# Editing a minibinder against a DUF488 domain-containing protein

The surface covered by the binder centred on a long loop of the target, a DUF488 domain-containing protein from Alphaproteobacteria. The loop began with a leucine-rich patch and continued through basic and polar residues into a helix, with more lysines and arginines nearby. Nothing was measured in a lab: structures and outcomes alike were computed predictions.

Target sequence: MKDGHSELKLCPEGTAKQVFTIGYEGTEISGFVEVLIAAGIETLVDIRELPLSRKRGFSKNGLRTALEENGISYVHMRDLGDPKEGRLAARAGDYATFQRVFSDHMKTERATTALRELNSLVGKSTVCLLCFEKCHLGCHRSIVVEHLMQLDLIEARHI

Starting binder, 65 residues: QQQPGPENETDEEIEFKLLMIVQKIWDGEATKEEVFRVVSNYSFEKIIKLLDAEELSSIIKFLLQ

Predicted complex (target, then binder):
């Protein structure tokens, strides 16, 4: 059932690009892929600096295979990944340092080049950004979305 | 066809170990001995199957200096 306050959006229909985000924490690969299919995701963009995981199916090759077998394209954008200092700060619960470090990373030439590539994909495809944490505030994907919104008219959905 | 390095390892387990070494190289935390020890457990064919070109290049360059 839809509630009433979703019925008035100021964004013109058909002009806002949609971007999704997802974390795989607490999921298994088959259920994870089903969520992506149900959301209509066409391209998963992996924004882990290195796409490695102890969780079965979530390292690069296994994840690519599972997605591509279900018609979902896989792209890894390492330069949108959280650098070592940011990863250590987040692990220590130092959110202020994590935000500063990752926001500074997003100003680099490597990251801005990757962000423009991401924006191009969002214009062509229904894109979902991937990192680990279940809550999008626990990882860098929210900051990537914020920077993407500075480039284009974007609606974000964290699933 | 899938030929495990150490006994009972899946390709996914091998990929994890190889990517961990790549991350250590990129983070400036690897030693040549450590990298060689991990890499020498697996055939070249297995390694090039599991790593992309940039990851493989990082290992090769690190070992050759």
């Amino acid at each position: 059932m839809k509630d009433g306050h979703s019925e008035l959006k100021l964004c013109p229909e058909g002009t806002a690009k949609q971007v999704f985000t997802i974390g795989y924490e607490g999921t298994e690969i088959s259920g994870f892929v089903e969520v992506l299919i149900a959301a209509g995701i066409e391209t998963l963009v992996d924004i882990r600096e290195l796409p490695l995981s102890r969780k079965r199916g979530f390292s690069k090759n296994g994840l690519r295979t599972a997605l591509e077998e279900n018609g979902i394209s896989y792209v890894h954008m390492r330069d949108l990944g959280d650098p070592k200092e940011g990863r250590l700060a987040a692990r220590a619960g130092d959110y202020a340092t994590f935000q500063r470090v990752f926001s500074d990373h997003m100003k680099t030439e490597r990251a801005t080049t990757a962000l423009r590539e991401l924006n191009s994909l969002v214009g062509k495809s229904t894109v979902c950004l991937l990192c680990f944490e279940k809550c999008h505030l626990g990882c860098h994907r929210s900051i990537v979305v914020e920077h993407l919104m500075q480039l284009d008219l974007i609606e974000a959905r964290h699933i | 066809q899938q030929q495990p390095g150490p006994e009972n390892e899946t390709d996914e387990e091998i990929e994890f170990k190889l990517l961990m070494i790549v991350q250590k190289i990129w983070d400036g935390e690897a030693t040549k001995e450590e990298v060689f020890r991990v890499v020498s457990n697996y055939s070249f064919e297995k390694i090039i199957k599991l790593l992309d070109a940039e990851e493989l290049s990082s290992i090769i360059k690190f070992l050759l200096q």

The binder's first helix lay along target residues L50 to N61, while acidic side chains in and just before its fourth helix met target K60 and R78. Each variant was built on the best design so far, the incumbent, and compared with it.

## Variant 1: F16→I, Q23→E, D52→S

The predicted affinity conferred by F16→I, Q23→E and D52→S trailed the incumbent's by far. Binder F16 had rested on target L52, S53 and R54, Q23 on target L50, and D52 had paired with target K60. The variant could not be placed reliably, so the lost ring, added charge and removed charge were all suspects.

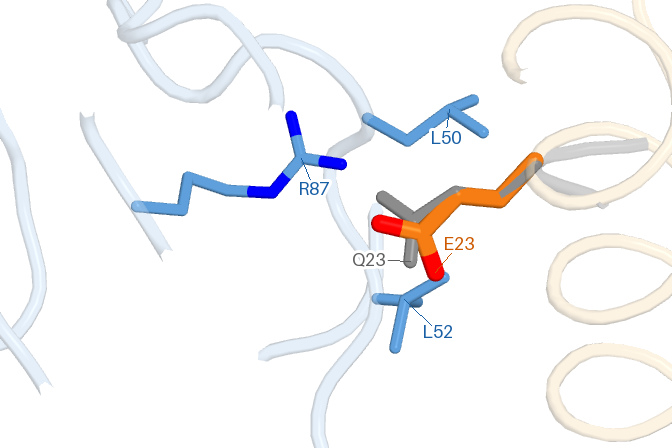
Q23→E laid onto the earlier pose near target L50, L52 and R87, with the old side chain gray, the new one orange and target residues blue. In every panel, a dashed line is a polar contact in that particular model; the text counts only contacts that most of the models share.

## Variant 2: E15→L, D27→R, E55→D

Following E15→L, D27→R and E55→D, the complex showed severely impaired predicted binding. Binder E15 had hydrogen-bonded to target N61, while D27 and E55 had formed salt bridges with target R87 and K60. Leucine's side chain cannot hydrogen-bond, and arginine could repel R87, but no dependable pose emerged to check either idea.

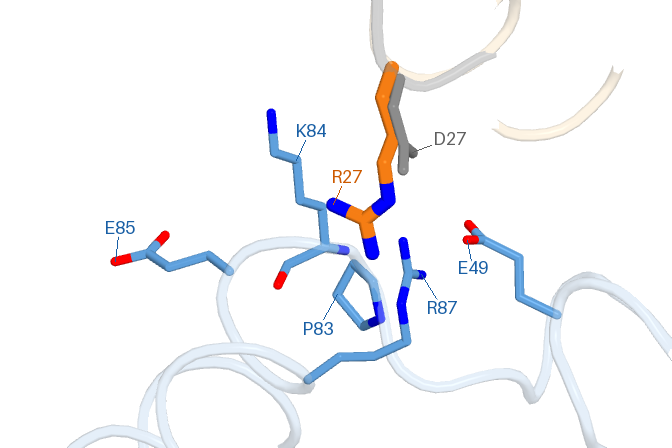
D27→R laid onto the earlier pose beside target E49, K84 and R87.

## Variant 3: E15→Q

For the binder carrying E15→Q, predicted association was disfavored relative to the incumbent. Glutamine kept the length of the glutamate that had engaged target N61 but dropped its charge. That charge may have mattered on this basic surface, although the new pose was too uncertain to interpret.

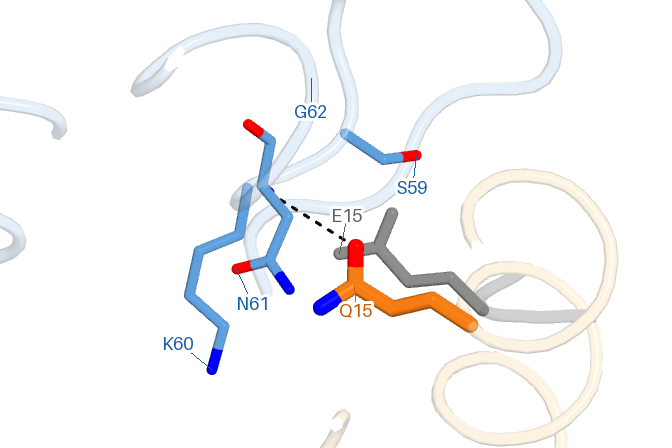
E15→Q near target S59, K60 and N61.

## Variant 4: F16→Y, Q23→R, W26→M

The predicted affinity conferred by F16→Y, Q23→R and W26→M far exceeded the incumbent's. Binder Y16 kept the ring's contacts with target L52, S53 and R54 and added a hydrogen bond to R54. R23 lay against target L52 as well as L50, as arginine's long aliphatic stem allows. M26 touched target E49 and L50, whereas tryptophan had touched L50 and R78, and binder E55 now packed against R78. No edit could be credited alone; all three were carried forward.

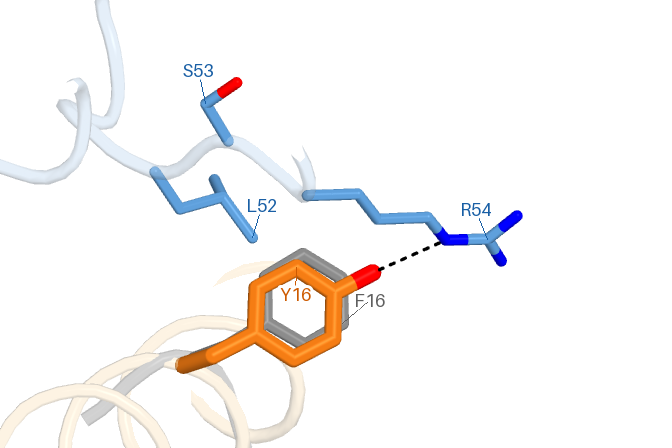
F16→Y against target L52, S53 and R54.

## Variant 5: E15→Q

Following E15→Q on the new incumbent, predicted binding was greatly impaired. Glutamine still hydrogen-bonded to target N61 but no longer packed against target S59. Binder L50 lost its backbone hydrogen bond to N61, though binder L19 gained contact with target P51. Hydrogen bonding to N61 apparently could not substitute for the charged carboxylate.

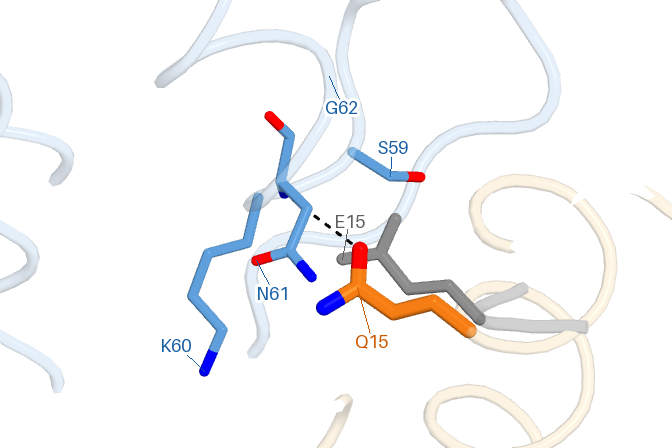
E15→Q beside target S59, K60, N61 and G62.

## Variant 6: E15→Q, L19→V, E55→W

With E15→Q, L19→V and E55→W, predicted association was strongly disfavored relative to the incumbent, and the binder's placement was uncertain. Valine shortened a side chain that had touched target L52, and tryptophan replaced an acid paired with target K60 and R78. Since E15→Q alone had been very costly, this said little about the other edits.

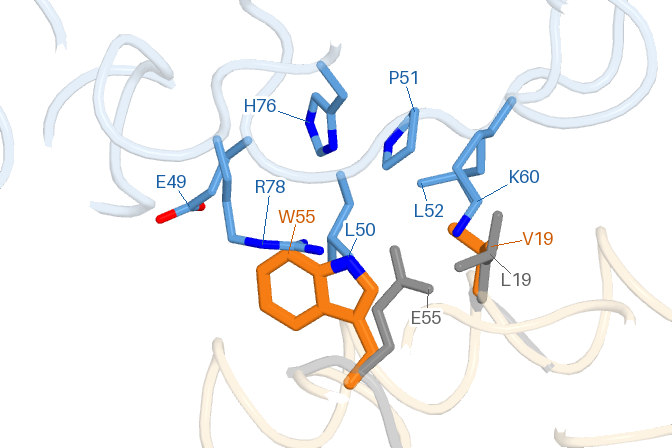
E55→W and L19→V laid onto the earlier pose near target L52, K60 and R78.

## Variant 7: E12→R

The predicted affinity conferred by E12→R fell far below the incumbent's. Binder E12 had packed against target R56 and hydrogen-bonded to the backbone of G57. Arginine kept the packing, lost the hydrogen bond and brought positive charge close to R56. Both repulsion and the missing acceptor probably contributed.

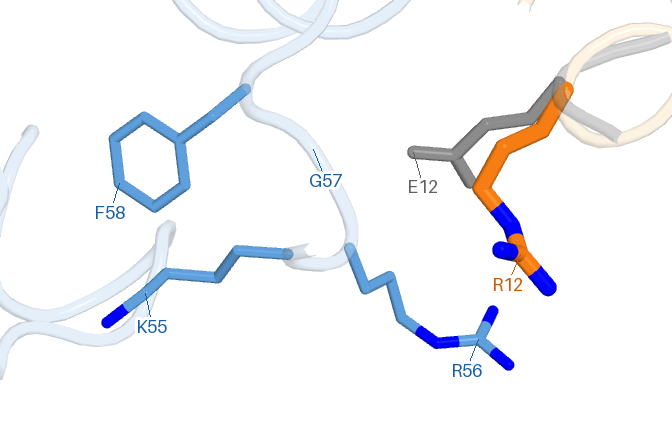
E12→R beside target R56 and G57.

## Variant 8: E12→Y, E54→A, E55→Q

Following E12→Y, E54→A and E55→Q, predicted binding was sharply impaired. These edits removed binder acids facing target R56 and G57 (E12), R78 and R110 (E54), and K60 and R78 (E55). Weaker charge complementarity was a plausible cause, but the model offered no trustworthy arrangement to inspect.

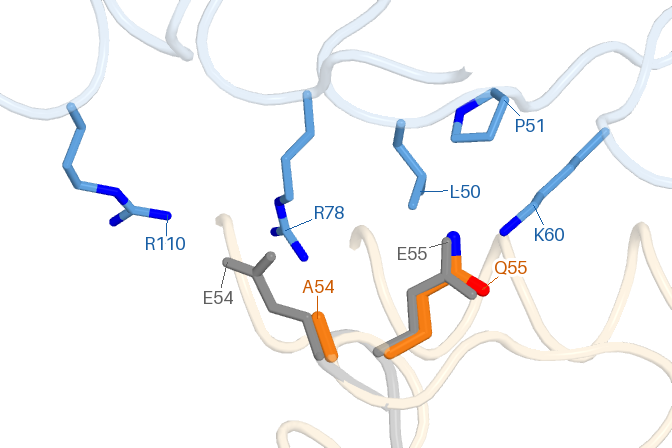
E55→Q and E54→A near target K60, R78 and R110.

## Variant 9: E12→S, V22→D, E29→L

For the binder carrying E12→S, V22→D and E29→L, predicted association was much less favorable than for the incumbent. Serine shortened the reach toward target G57, aspartate put charge where valine had met target L50, and leucine could not keep the salt bridge to target K84. The pose was unresolved, and any of these might have contributed.

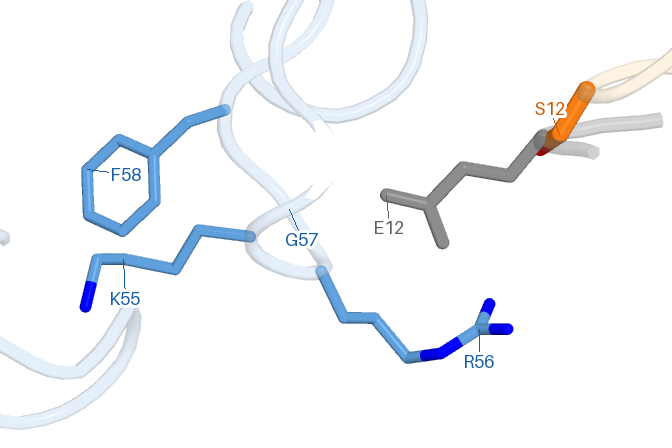
E12→S near target R56 and G57.

## Variant 10: E15→D

The predicted affinity conferred by E15→D lagged far behind the incumbent's. Aspartate kept the charge and the hydrogen bonding to target N61, but packing against target S59 disappeared and the binder shifted. Being one methylene shorter, it may have reached N61 only at the expense of the wider fit.

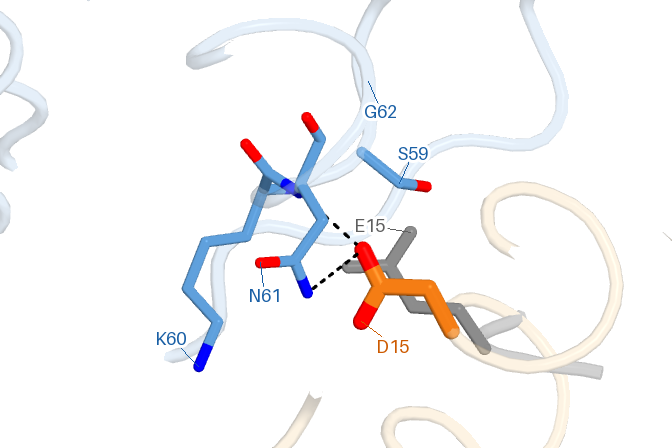
E15→D beside target S59, K60 and N61.

## Variant 11: E15→N

Following E15→N, the complex showed heavily impaired predicted binding, with no reliable pose. Asparagine gave up both the length and the charge that glutamate had presented to target S59 and N61. Together with the glutamine and aspartate variants, this suggested that the position needed both.

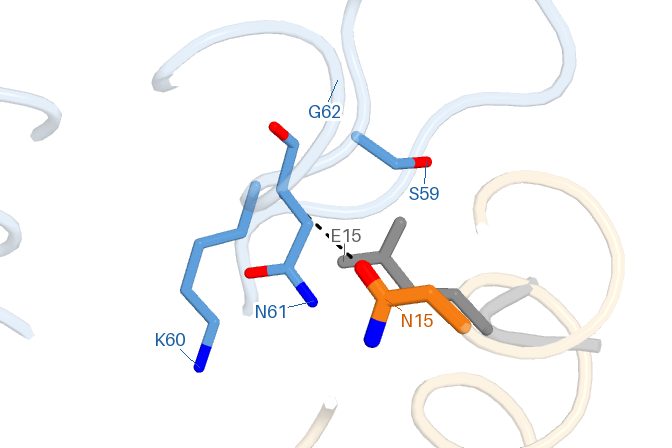
E15→N near target S59, K60 and N61.

## Variant 12: E55→S

For the binder carrying E55→S, predicted association was favored over the incumbent. Serine replaced salt bridges to target K60 and R78 with a hydrogen bond to R78, and binder L19 gained packing against target P51. That exchange did not readily explain the gain; perhaps serine eased charge crowding beside binder D52 and E54. The edit was carried forward.

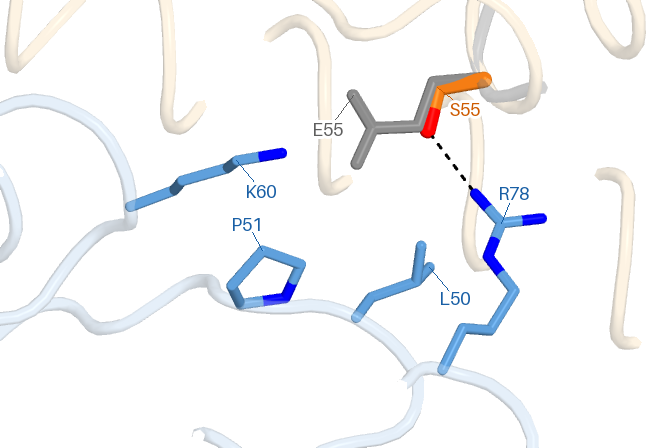
E55→S near target P51, K60 and R78.

## Variant 13: L50→Y, E54→L, S58→E

The predicted affinity conferred by binder edits L50→Y, E54→L and S58→E trailed the incumbent's. Y50 packed against target N61 in place of a backbone hydrogen bond. L54 only grazed target R78 and R110, with which glutamate had formed salt bridges, and E58 hardly reached R78, like the serine before it. Binder E15 also lost a hydrogen bond to the backbone of target K60. The lost polar contacts probably outweighed the new packing.

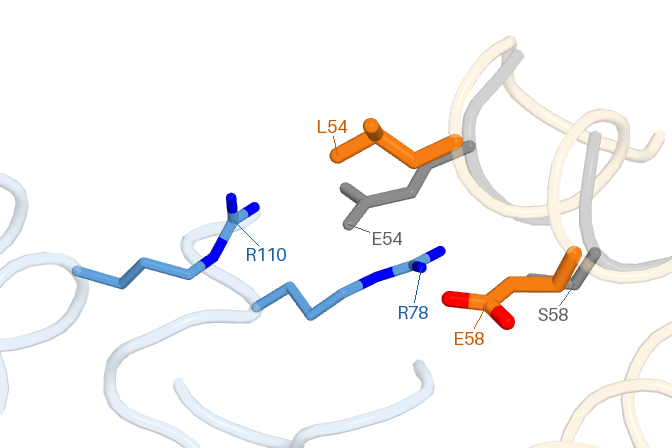
E54→L and S58→E near target R78 and R110.

## Variant 14: M26→T

Following M26→T, predicted binding was impaired. Methionine had lain against target E49 and L50, which threonine scarcely touched. The short, branched side chain seemed unable to cover this patch, and new packing between binder R23 and target R87 did not compensate.

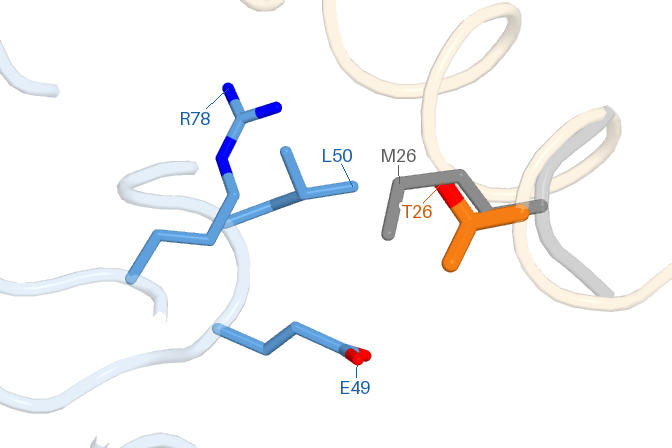
M26→T near target E49, L50 and R78.

## Variant 15: E12→A, D27→N, L50→Q

With binder edits E12→A, D27→N and L50→Q, predicted association was heavily disfavored relative to the incumbent. Alanine removed the acceptor for target G57, and asparagine the charge paired with target R87. Binder L50 had bonded to target N61 through its backbone, so glutamine's effect was less obvious. No credible pose was available to show what remained.

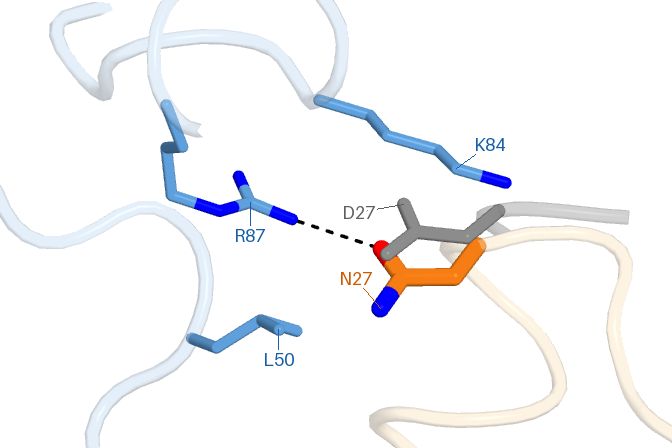
D27→N near target L50, K84 and R87.

## Variant 16: E15→D, Y16→F, D27→E

The predicted affinity conferred by E15→D, Y16→F and D27→E was far below the incumbent's, and the placement was doubtful. These conservative edits shortened the acid at target N61, removed the hydroxyl facing target R54 and lengthened the acid at target R87. E15→D alone had caused a large drop earlier, so the hydroxyl's worth remained unknown.

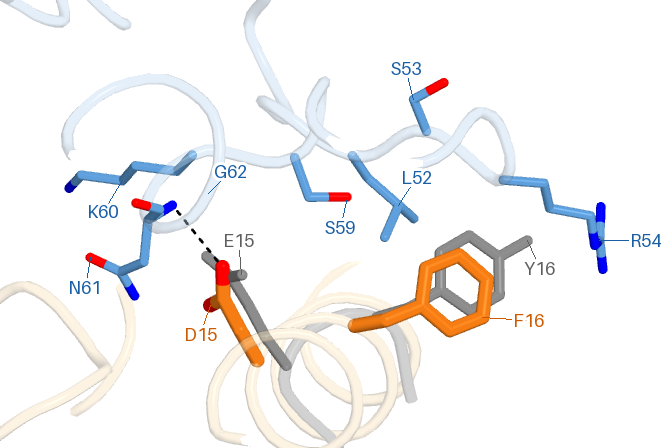
E15→D and Y16→F near target L52, R54, S59 and N61.

## Variant 17: E15→N, E29→R, K49→L

Following E15→N, E29→R and K49→L, predicted binding was badly impaired, and no convincing pose formed. Arginine reversed the charge that had paired with target K84, while binder K49 had made no consistent target contact. Replacing E15, the partner of target N61, could have been enough to explain the loss.

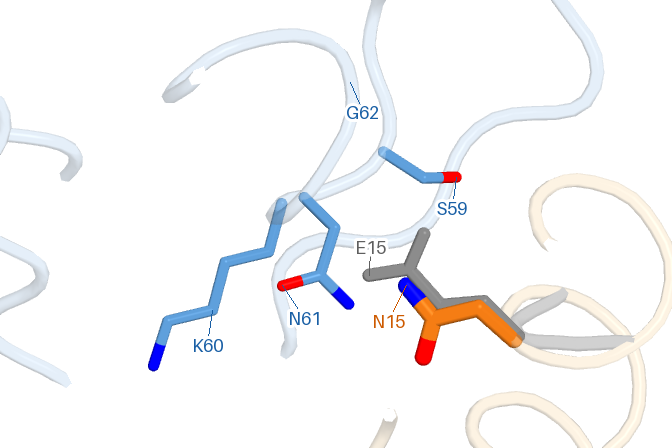
E15→N laid onto the earlier pose near target S59, K60 and N61.

## Variant 18: E12→D

For the binder carrying E12→D, predicted association was disfavored relative to the incumbent. Aspartate only brushed target R56, G57 and G62, losing glutamate's packing on R56 and hydrogen bond to G57, although binder E15 gained contact with target K60. The loss was milder than with arginine earlier, suggesting that both charge and reach counted.

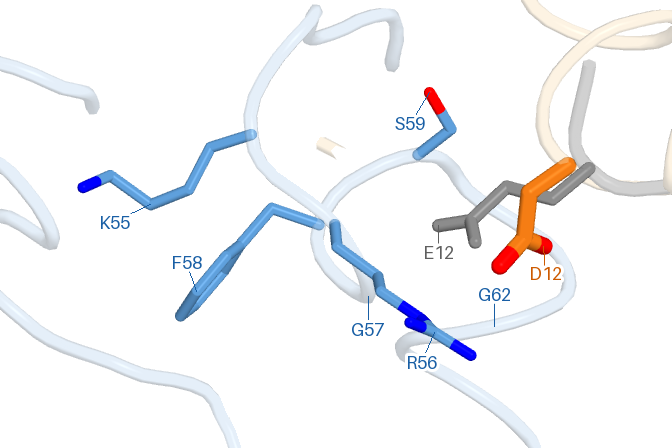
E12→D near target R56, G57 and G62.

## What the predictions favored for this target

The best design was variant 12, combining F16→Y, Q23→R, W26→M and E55→S. Its interface was modelled with confidence, and its predicted binding was far better than the starting design's.

Final binder: QQQPGPENETDEEIEYKLLMIVRKIMDGEATKEEVFRVVSNYSFEKIIKLLDAESLSSIIKFLLQ

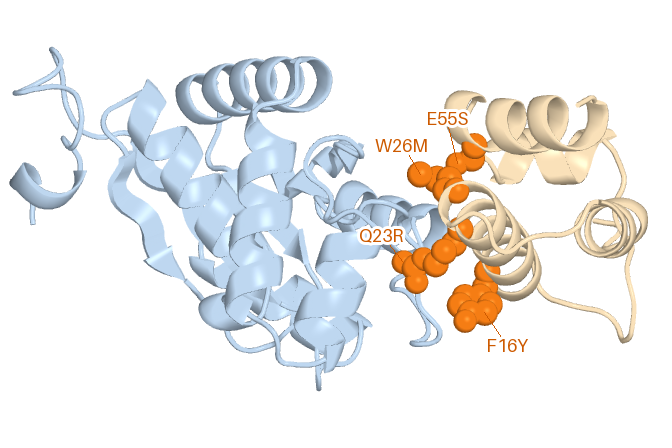
The whole final complex, with the target pale blue, the binder pale orange and side chains that differ from the start as orange spheres.

The predictions most clearly favored glutamate at binder positions 12 and 15, reaching target R56 and G57, and S59 to N61, respectively. They also favored covering the patch around target L50 and L52 with binder Y16, L19, M20, V22, R23 and M26. Tyrosine, arginine and methionine succeeded as a set, and only position 26 was probed alone, where the longer methionine beat threonine.

Around this patch, binder D27, E29, D52 and E54 paired with target R87, K84, K60, R78 and R110. These acids were only changed alongside other edits, so their individual value remained uncertain. More salt bridges were not always better, since position 55 favored a small, polar serine facing target R78.

The predictions argued for avoiding a shorter or uncharged side chain at binder position 15, a shorter or positive one at 12, and a short, branched one at 26.